# Fitting a nanobody to a Lactococcus prophage protein

The target is a prophage protein from Lactococcus, or possibly one domain of it. The site its nanobody binder occupies centres on a helix, with a second helix, strands and loops alongside.

Target sequence: MAFNSYMEWKEAVDKIGFNDVILGVKDTLDKNTLYIQIASSKVVGADNFKFVVGYTYNVVASVENVDSRLVAQLAELLDSGLEMIGFSDTSHLYNYSGNVYIPVGSKGQAWE

Starting nanobody: QLQLVESGGGLVQAGGSLRLSCTASGFTVSMGWFRQGPGKEREFVASIKGLIGTTYYADSVKGRFTISRDNAKNTLYLQMNSLKSEDTAVYYCATKKFVQSGLQYRLRWYYWGKGTRVTVSS

Co-folded model of the target and the binder:
Amino acid sequence: MAFNSYMEWKEAVDKIGFNDVILGVKDTLDKNTLYIQIASSKVVGADNFKFVVGYTYNVVASVENVDSRLVAQLAELLDSGLEMIGFSDTSHLYNYSGNVYIPVGSKGQAWE
Amino acid sequence: QLQLVESGGGLVQAGGSLRLSCTASGFTVSMGWFRQGPGKEREFVASIKGLIGTTYYADSVKGRFTISRDNAKNTLYLQMNSLKSEDTAVYYCATKKFVQSGLQYRLRWYYWGKGTRVTVSS
């Protein structure tokens, strides 16, 4: 299913039940937490005008188990699979990264 | 191990209807129905995403079959209407598992039921 806005996608994310969903980066990743950042924008041009038509968001999920329910459900909301980008020995957290493209909504903004 | 138990198969006249059920013993994400007819390879019939409920259908069953899921009962359904002789097959319930493939982790059809037979007589 295609999402018509970031907030529509975010509503689906909220049903997964991460302990927290954070916009941006942190130095220390918390357990069962999702971090969301803008990875890139898609711009189209017509004559002398350029328009942002959507954004690719990067997510990082920090979870306690390699086969966590949280990341299995998250994978249903992404364009592709997840990549394990790290494991912390001290916190015993598995870090998965993936991307999703979402078109801009009625306001033409990233976090709408 | 996750177990999937199908039920509801049987003999039905062409043009008739049948409802298949599949109960899962634990947590699932996407679930689906596959079928294997006599002398044929197993083929996709329909699927539904666990979280958002998006449905997908093979072209051969669109408009006749409806997949649905009751999350409280952990049960998948397939309502089959306007049945044809070519729908005769063993129907398998399946669910995905989050598995590693190289550097990627993906959802793959991994757990399967034993199947339930559907025979459509002309």

Residues are numbered sequentially along each chain, without an antibody scheme. All structures and binding outcomes here come from computer prediction, not laboratory measurement. Each mutant is built on the best design so far and compared with it.

## Along the central helix

Q: The binder's Ser30 hydrogen bonds to the target's Glu76 through both backbone and side chain. What does S30R do?

A: The mutant is predicted to bind far worse and cannot be placed reliably on the target. Arginine complements glutamate's charge, but is probably too long for a spot where a short hydroxyl already reaches.

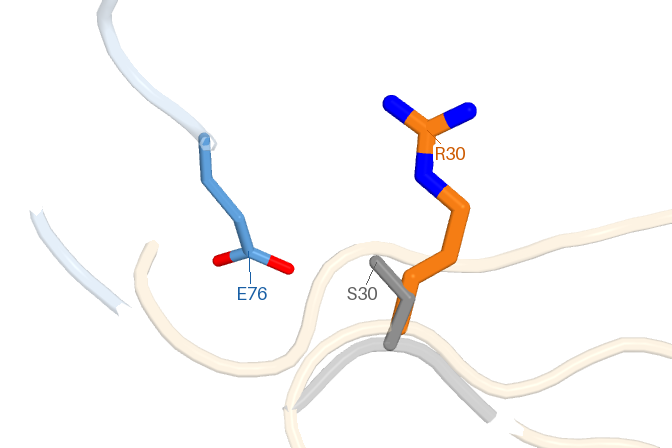
S30R beside target Glu76, with the old side chain in gray, the new one in orange and the target in blue. Only one of the repeated predictions is pictured each time, with dashes for its possible hydrogen bonds; a bond that most other predictions lack is treated as absent in the text.

Q: The binder's Phe27 rests on target Arg69 and Gln73, while its Phe98 meets a hydrophobic target patch of Val71, Ala72, Ala75, Leu82 and Tyr96. What if F27P and F98M are combined with S30G, beside target Glu76?

A: The modelled interface deteriorates sharply, leaving no trustworthy arrangement. Two rings and a hydroxyl vanish together, so no single change can be blamed.

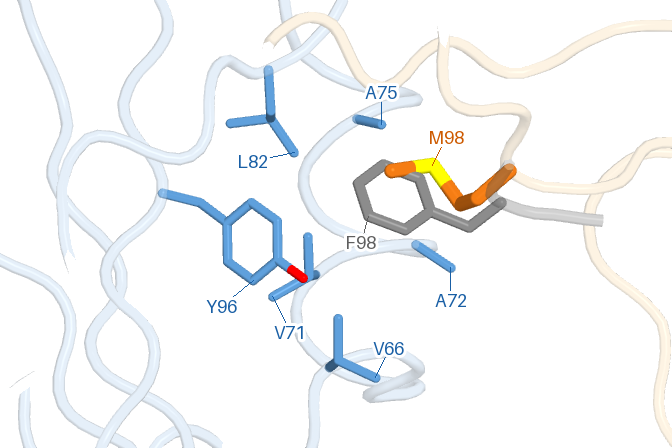
F98M among target Val71, Ala72, Ala75, Leu82 and Tyr96.

Q: The binder's Leu107 lies against target Ala72, Ala75 and Glu76. How does L107Q fare?

A: Predicted binding is much worse, and the nanobody's position becomes uncertain. The alanines' methyl groups likely suit a hydrocarbon neighbour better than an amide that needs hydrogen bonds.

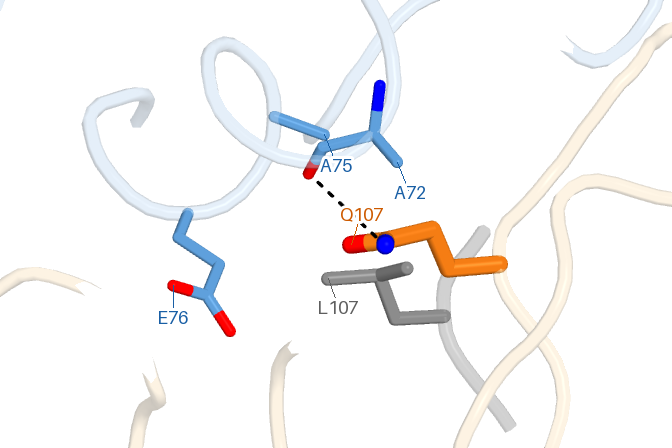
L107Q against target Ala72, Ala75 and Glu76.

Q: On the binder, Phe27 touches target Arg69 and Gln73, Val29 touches target Ala72, Gln73 and Glu76, and Arg106 grazes target Gly81. What comes of F27Y, V29N and R106L together?

A: This mutant is predicted to bind far worse, with no dependable placement. A polar asparagine may disturb valine's packing, though the changes cannot be separated.

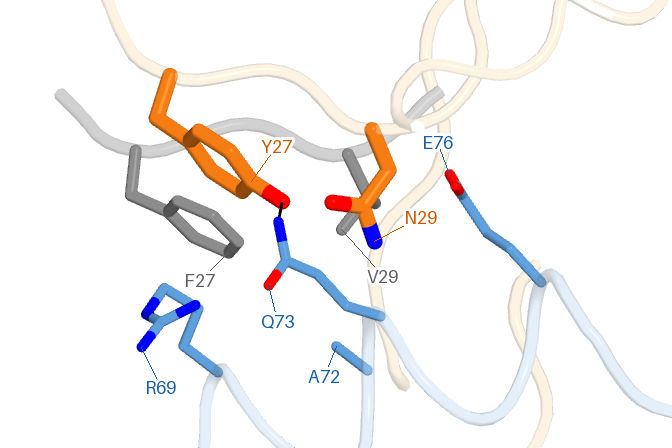
V29N and F27Y near target Arg69, Ala72, Gln73 and Glu76.

## Between strand and helix

Q: The binder's Gln104 only brushes target Leu82 and Glu83. Does Q104V matter?

A: The modelled interface is essentially unchanged, and the change is not kept. Valine just skims Leu82, suggesting that neither side chain contributes much.

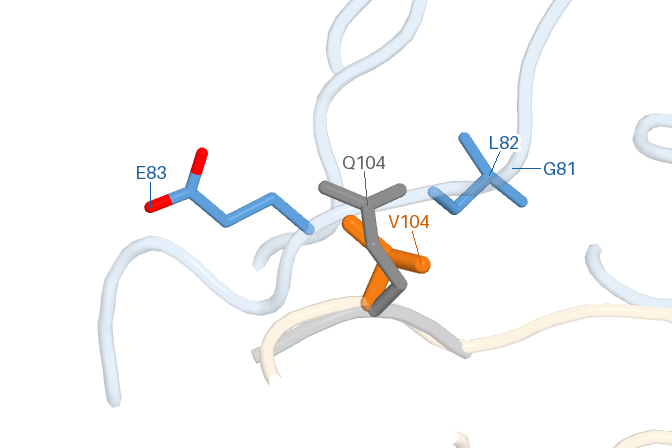
Q104V beside target Gly81, Leu82 and Glu83.

Q: The hydroxyl of binder Ser30 bonds to target Glu76. What happens with S30Y, which carries its hydroxyl on a ring?

A: Predicted binding falls steeply, and no convincing complex forms. The ring probably crowds the helix and holds the hydroxyl too far out.

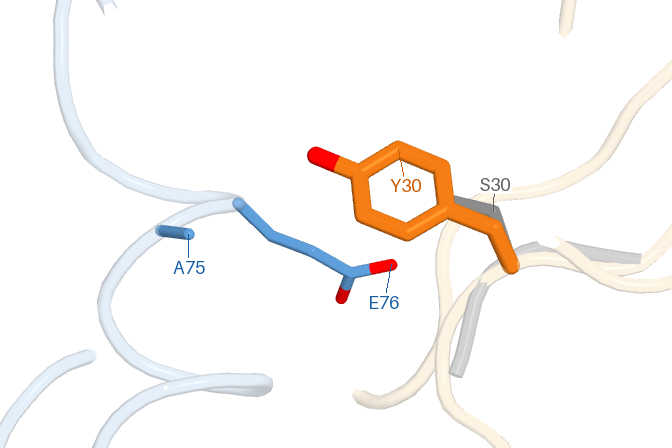
S30Y laid onto the earlier design's pose, with target Ala75 and Glu76.

Q: Binder residues Ser30, Phe98 and Gln104 meet the target's Glu76, hydrophobic patch and strand edge, respectively. What about S30H, F98Q and Q104N?

A: The modelled interface deteriorates greatly, and its contacts can no longer be trusted. Bulk at 30 and polarity at 98 are both plausible causes.

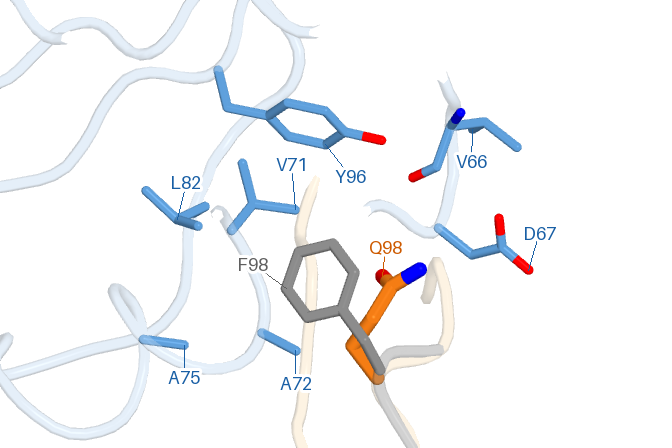
F98Q laid onto the earlier design's pose, among target Val71, Ala72, Ala75, Leu82 and Tyr96.

## The second helix and the strand edge

Q: The binder's Leu51 touches target Lys15, Ile16 and Leu77, and its backbone bonds to target Glu76. What does L51I do?

A: The modelled interface improves, and L51I is carried forward. Ile51 keeps the backbone bond and now meets target Ala12, Lys15 and Gln73. Branching nearer the backbone may fit better between the helices.

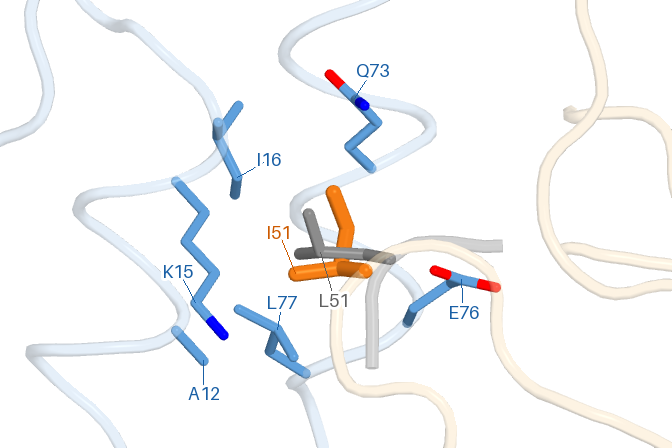
L51I among target Ala12, Lys15, Ile16, Gln73, Glu76 and Leu77.

Q: The binder's Tyr105 makes a backbone-to-backbone hydrogen bond with target Leu82 and leans on target Met84 and Tyr96. How does Y105T compare?

A: It is predicted to bind far worse, without a reliable docking position. Threonine is probably too short to cover Met84 and Tyr96, packing that may also steady the backbone bond.

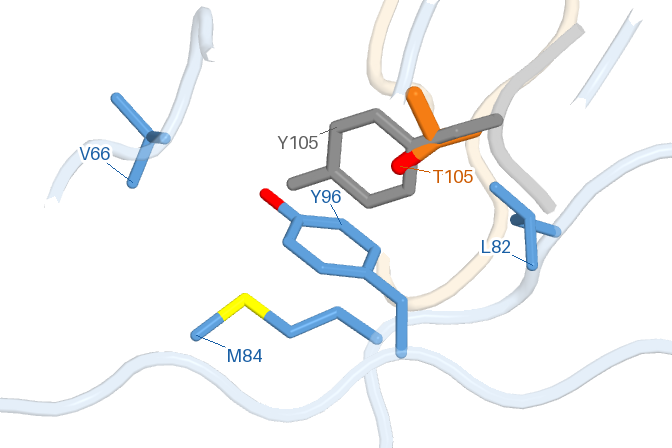
Y105T near target Leu82, Met84 and Tyr96.

Q: In the best design so far, Ile52 contacts target Phe3, Ala12 and Leu77. What follows from I52T?

A: The mutant is predicted to bind better, so the change stays. Thr52 retains only Phe3, while binder Ile51 loses target Lys15 and binder Arg106 eases off target Gly81. These thinner contacts do not explain the gain.

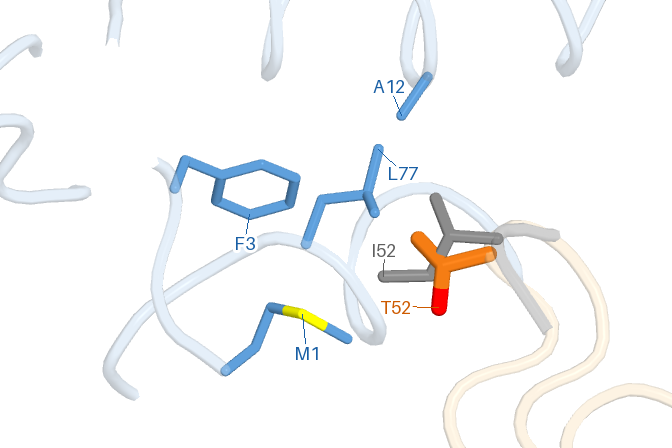
I52T with target Met1, Phe3, Ala12 and Leu77.

Q: Binder Ile51 now touches target Ala12, Ile16 and Gln73. Binder Leu103 skims the target strand from Leu82 to Met84, where binder Tyr105 is bonded. What do I51V, L103H and Y105I do together?

A: The modelled interface deteriorates severely, and the complex becomes uncertain. Losing the tyrosine ring is a reasonable suspect given Y105T, but the other changes may contribute.

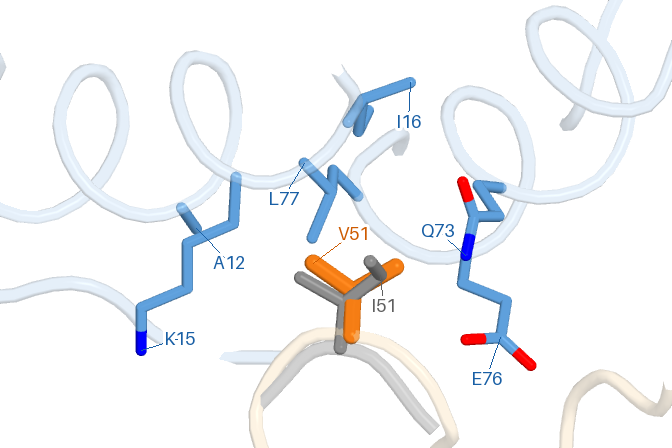
I51V among target Ala12, Lys15, Ile16, Gln73, Glu76 and Leu77.

## Around the target's Glu76 and hydrophobic patch

Q: The backbone of binder Gly50 hydrogen bonds to target Glu76. What is the effect of G50P?

A: The nanobody is predicted to bind worse. Pro50 hardly reaches Glu76, and binder Ile51 loses both its bond to Glu76 and its contact with target Ile16. Proline has no backbone NH to donate, which likely disrupts this loop's grip.

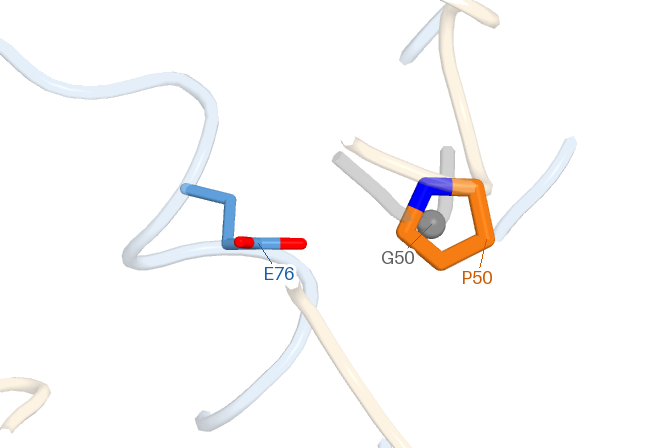
G50P beside target Glu76.

Q: Binder Phe98 sits on the target's hydrophobic patch. How does the larger ring of F98W fare?

A: Predicted binding is far worse. Trp98 keeps the patch contacts, touches target Asp67 and bonds to the backbone of target Val66, but binder Ile51 loses its bond to target Glu76. The added bulk may shift the nanobody at the expense of that bond.

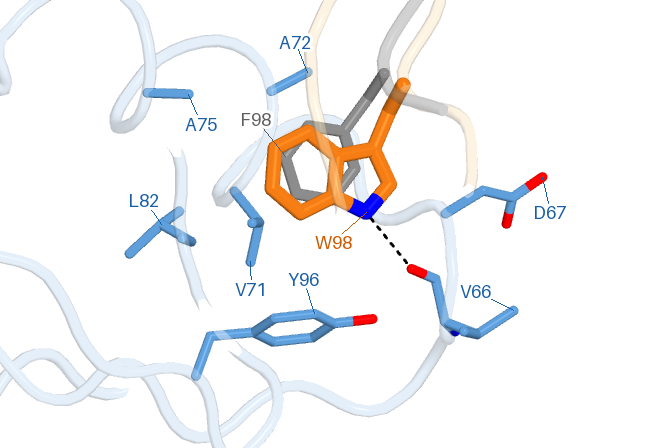
F98W among target Val66, Asp67, Val71, Ala72, Ala75, Leu82 and Tyr96.

Q: Binder Ser30 still holds target Glu76 by backbone and side chain. What does S30T bring?

A: The modelled interface improves, making this the best design so far. Thr30 preserves those bonds, and binder Lys49, Ile51 and Arg106 gain contact with target Glu76, Lys15 and Gly81, respectively. The extra methyl may steady the hydroxyl without changing its reach.

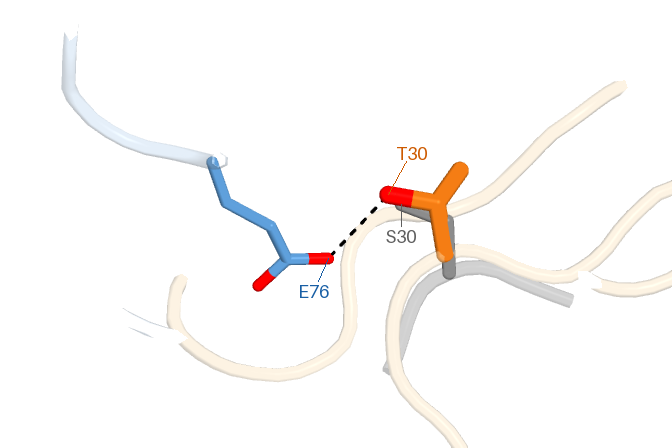
S30T beside target Glu76.

Q: Binder Ile51 nestles against target Ala12, Lys15, Ile16 and Gln73 while bonding to target Glu76. What happens with I51W?

A: This mutant is predicted to bind much worse. Trp51 still touches Lys15, Ile16 and Gln73, but loses Ala12 and the backbone bond. Its large ring probably pushes the loop out of position.

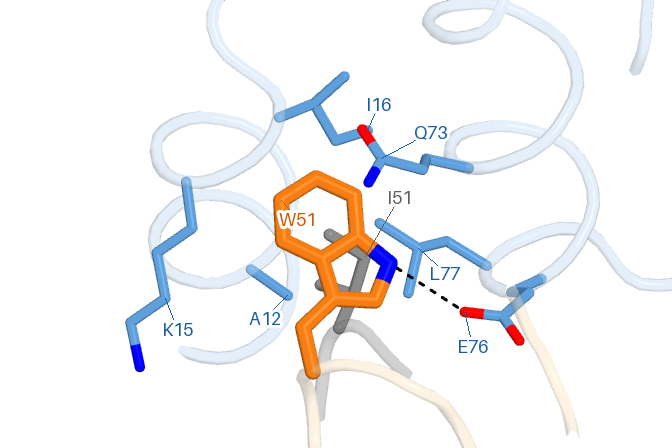
I51W among target Ala12, Lys15, Ile16, Gln73, Glu76 and Leu77.

Q: On the binder, Phe27 meets target Arg69 and Gln73, Gly50 bonds to target Glu76, and Leu107 touches target Ala75 and Glu76. What about F27W, G50E and L107F?

A: The modelled interface deteriorates heavily. Glu50 keeps the backbone bond and gains a salt bridge to Arg69 and a hydrogen bond to Gln73, but brings negative charge close to Glu76. Trp27 retains only Arg69, Phe107 only Ala75, and binder Val29 loses Glu76. Repulsion and poorer packing may outweigh the new bonds, though no change is tested alone.

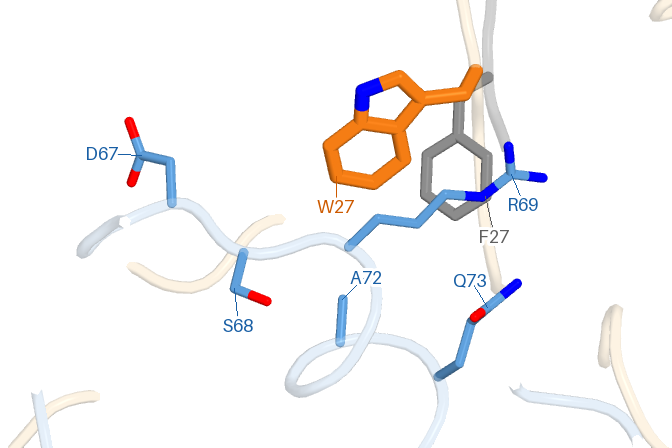
F27W near target Arg69, Ala72 and Gln73.

Q: Binder Thr30 bonds to target Glu76 through backbone and hydroxyl. How does T30N compare?

A: It is predicted to bind worse. Asn30 touches Glu76 and keeps the backbone bond, but the side-chain bond is gone. Binder Lys49 and Ile51 also lose their packing against target Glu76 and Lys15, respectively. The amide apparently cannot match the hydroxyl's geometry.

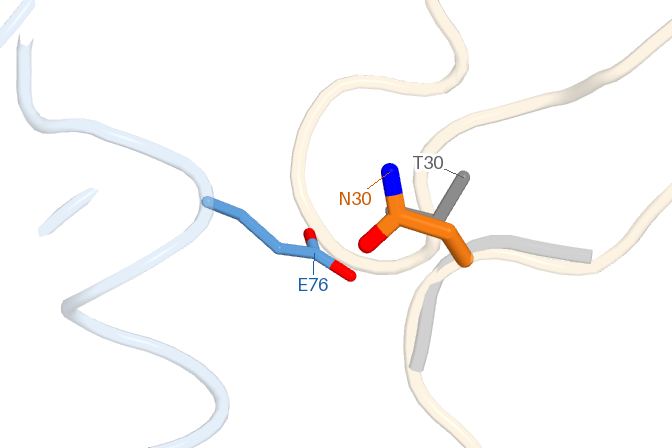
T30N beside target Glu76.

Q: On the binder, Tyr56 bonds to the backbone of target Met1, Phe98 covers the hydrophobic patch, and Gln104 grazes target Gly81 and Leu82. What do Y56P, F98L and Q104L do together?

A: The modelled interface improves, and all three are kept. Pro56 makes no lasting contact, Leu98 touches target Val71, Ala72 and Leu82, and Leu104 rests on target Glu83. Binder Ile51 and Tyr105 add packing against target Leu77 and Leu82, respectively. The nanobody may seat more snugly, but the credit belongs to the combination.

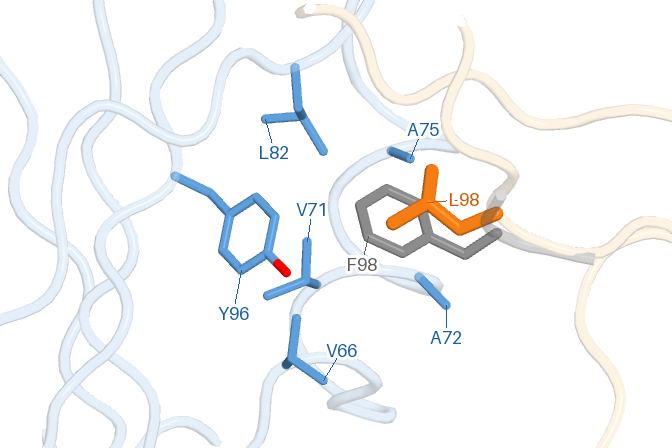
F98L among target Val71, Ala72, Ala75, Leu82 and Tyr96.

## The whole interface

The best design overall carries S30T, L51I, I52T, Y56P, F98L and Q104L. It is predicted to bind far better than the start, with a confidently modelled interface.

Final nanobody: QLQLVESGGGLVQAGGSLRLSCTASGFTVTMGWFRQGPGKEREFVASIKGITGTTPYADSVKGRFTISRDNAKNTLYLQMNSLKSEDTAVYYCATKKLVQSGLLYRLRWYYWGKGTRVTVSS

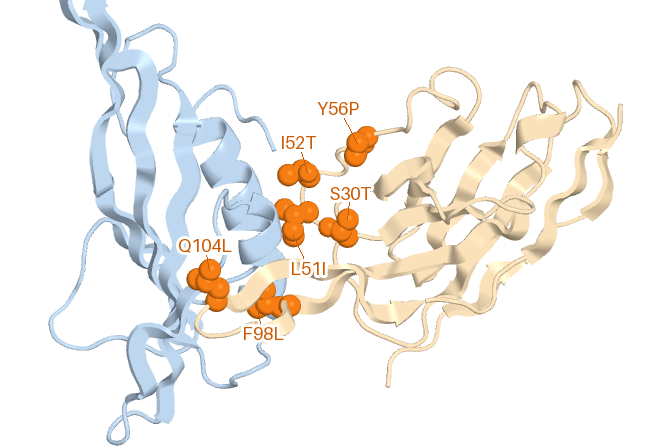
The final complex, with the target in pale blue, the binder in pale orange and side chains that differ from the start as orange spheres.

The predictions favor a binder that surrounds target Glu76 with hydrogen bonds. That means a short hydroxyl side chain at binder position 30, preferably threonine, and backbone bonds from Gly50 and Ile51, with the isoleucine fitted between the helices. Next door at 52, threonine is preferred to isoleucine.

Around that centre, they favor nonpolar packing: the binder's Leu107 on the central helix, its Tyr105 ring on the strands, and leucine or phenylalanine at 98 on the hydrophobic patch. Binder Phe27 and Val29 also line the helix, though neither is varied alone.

The models argue against long or bulky residues at binder position 30, proline at 50, tryptophan at 51 or 98, a small side chain at 105, a polar one at 107 and, less certainly, negative charge near target Glu76.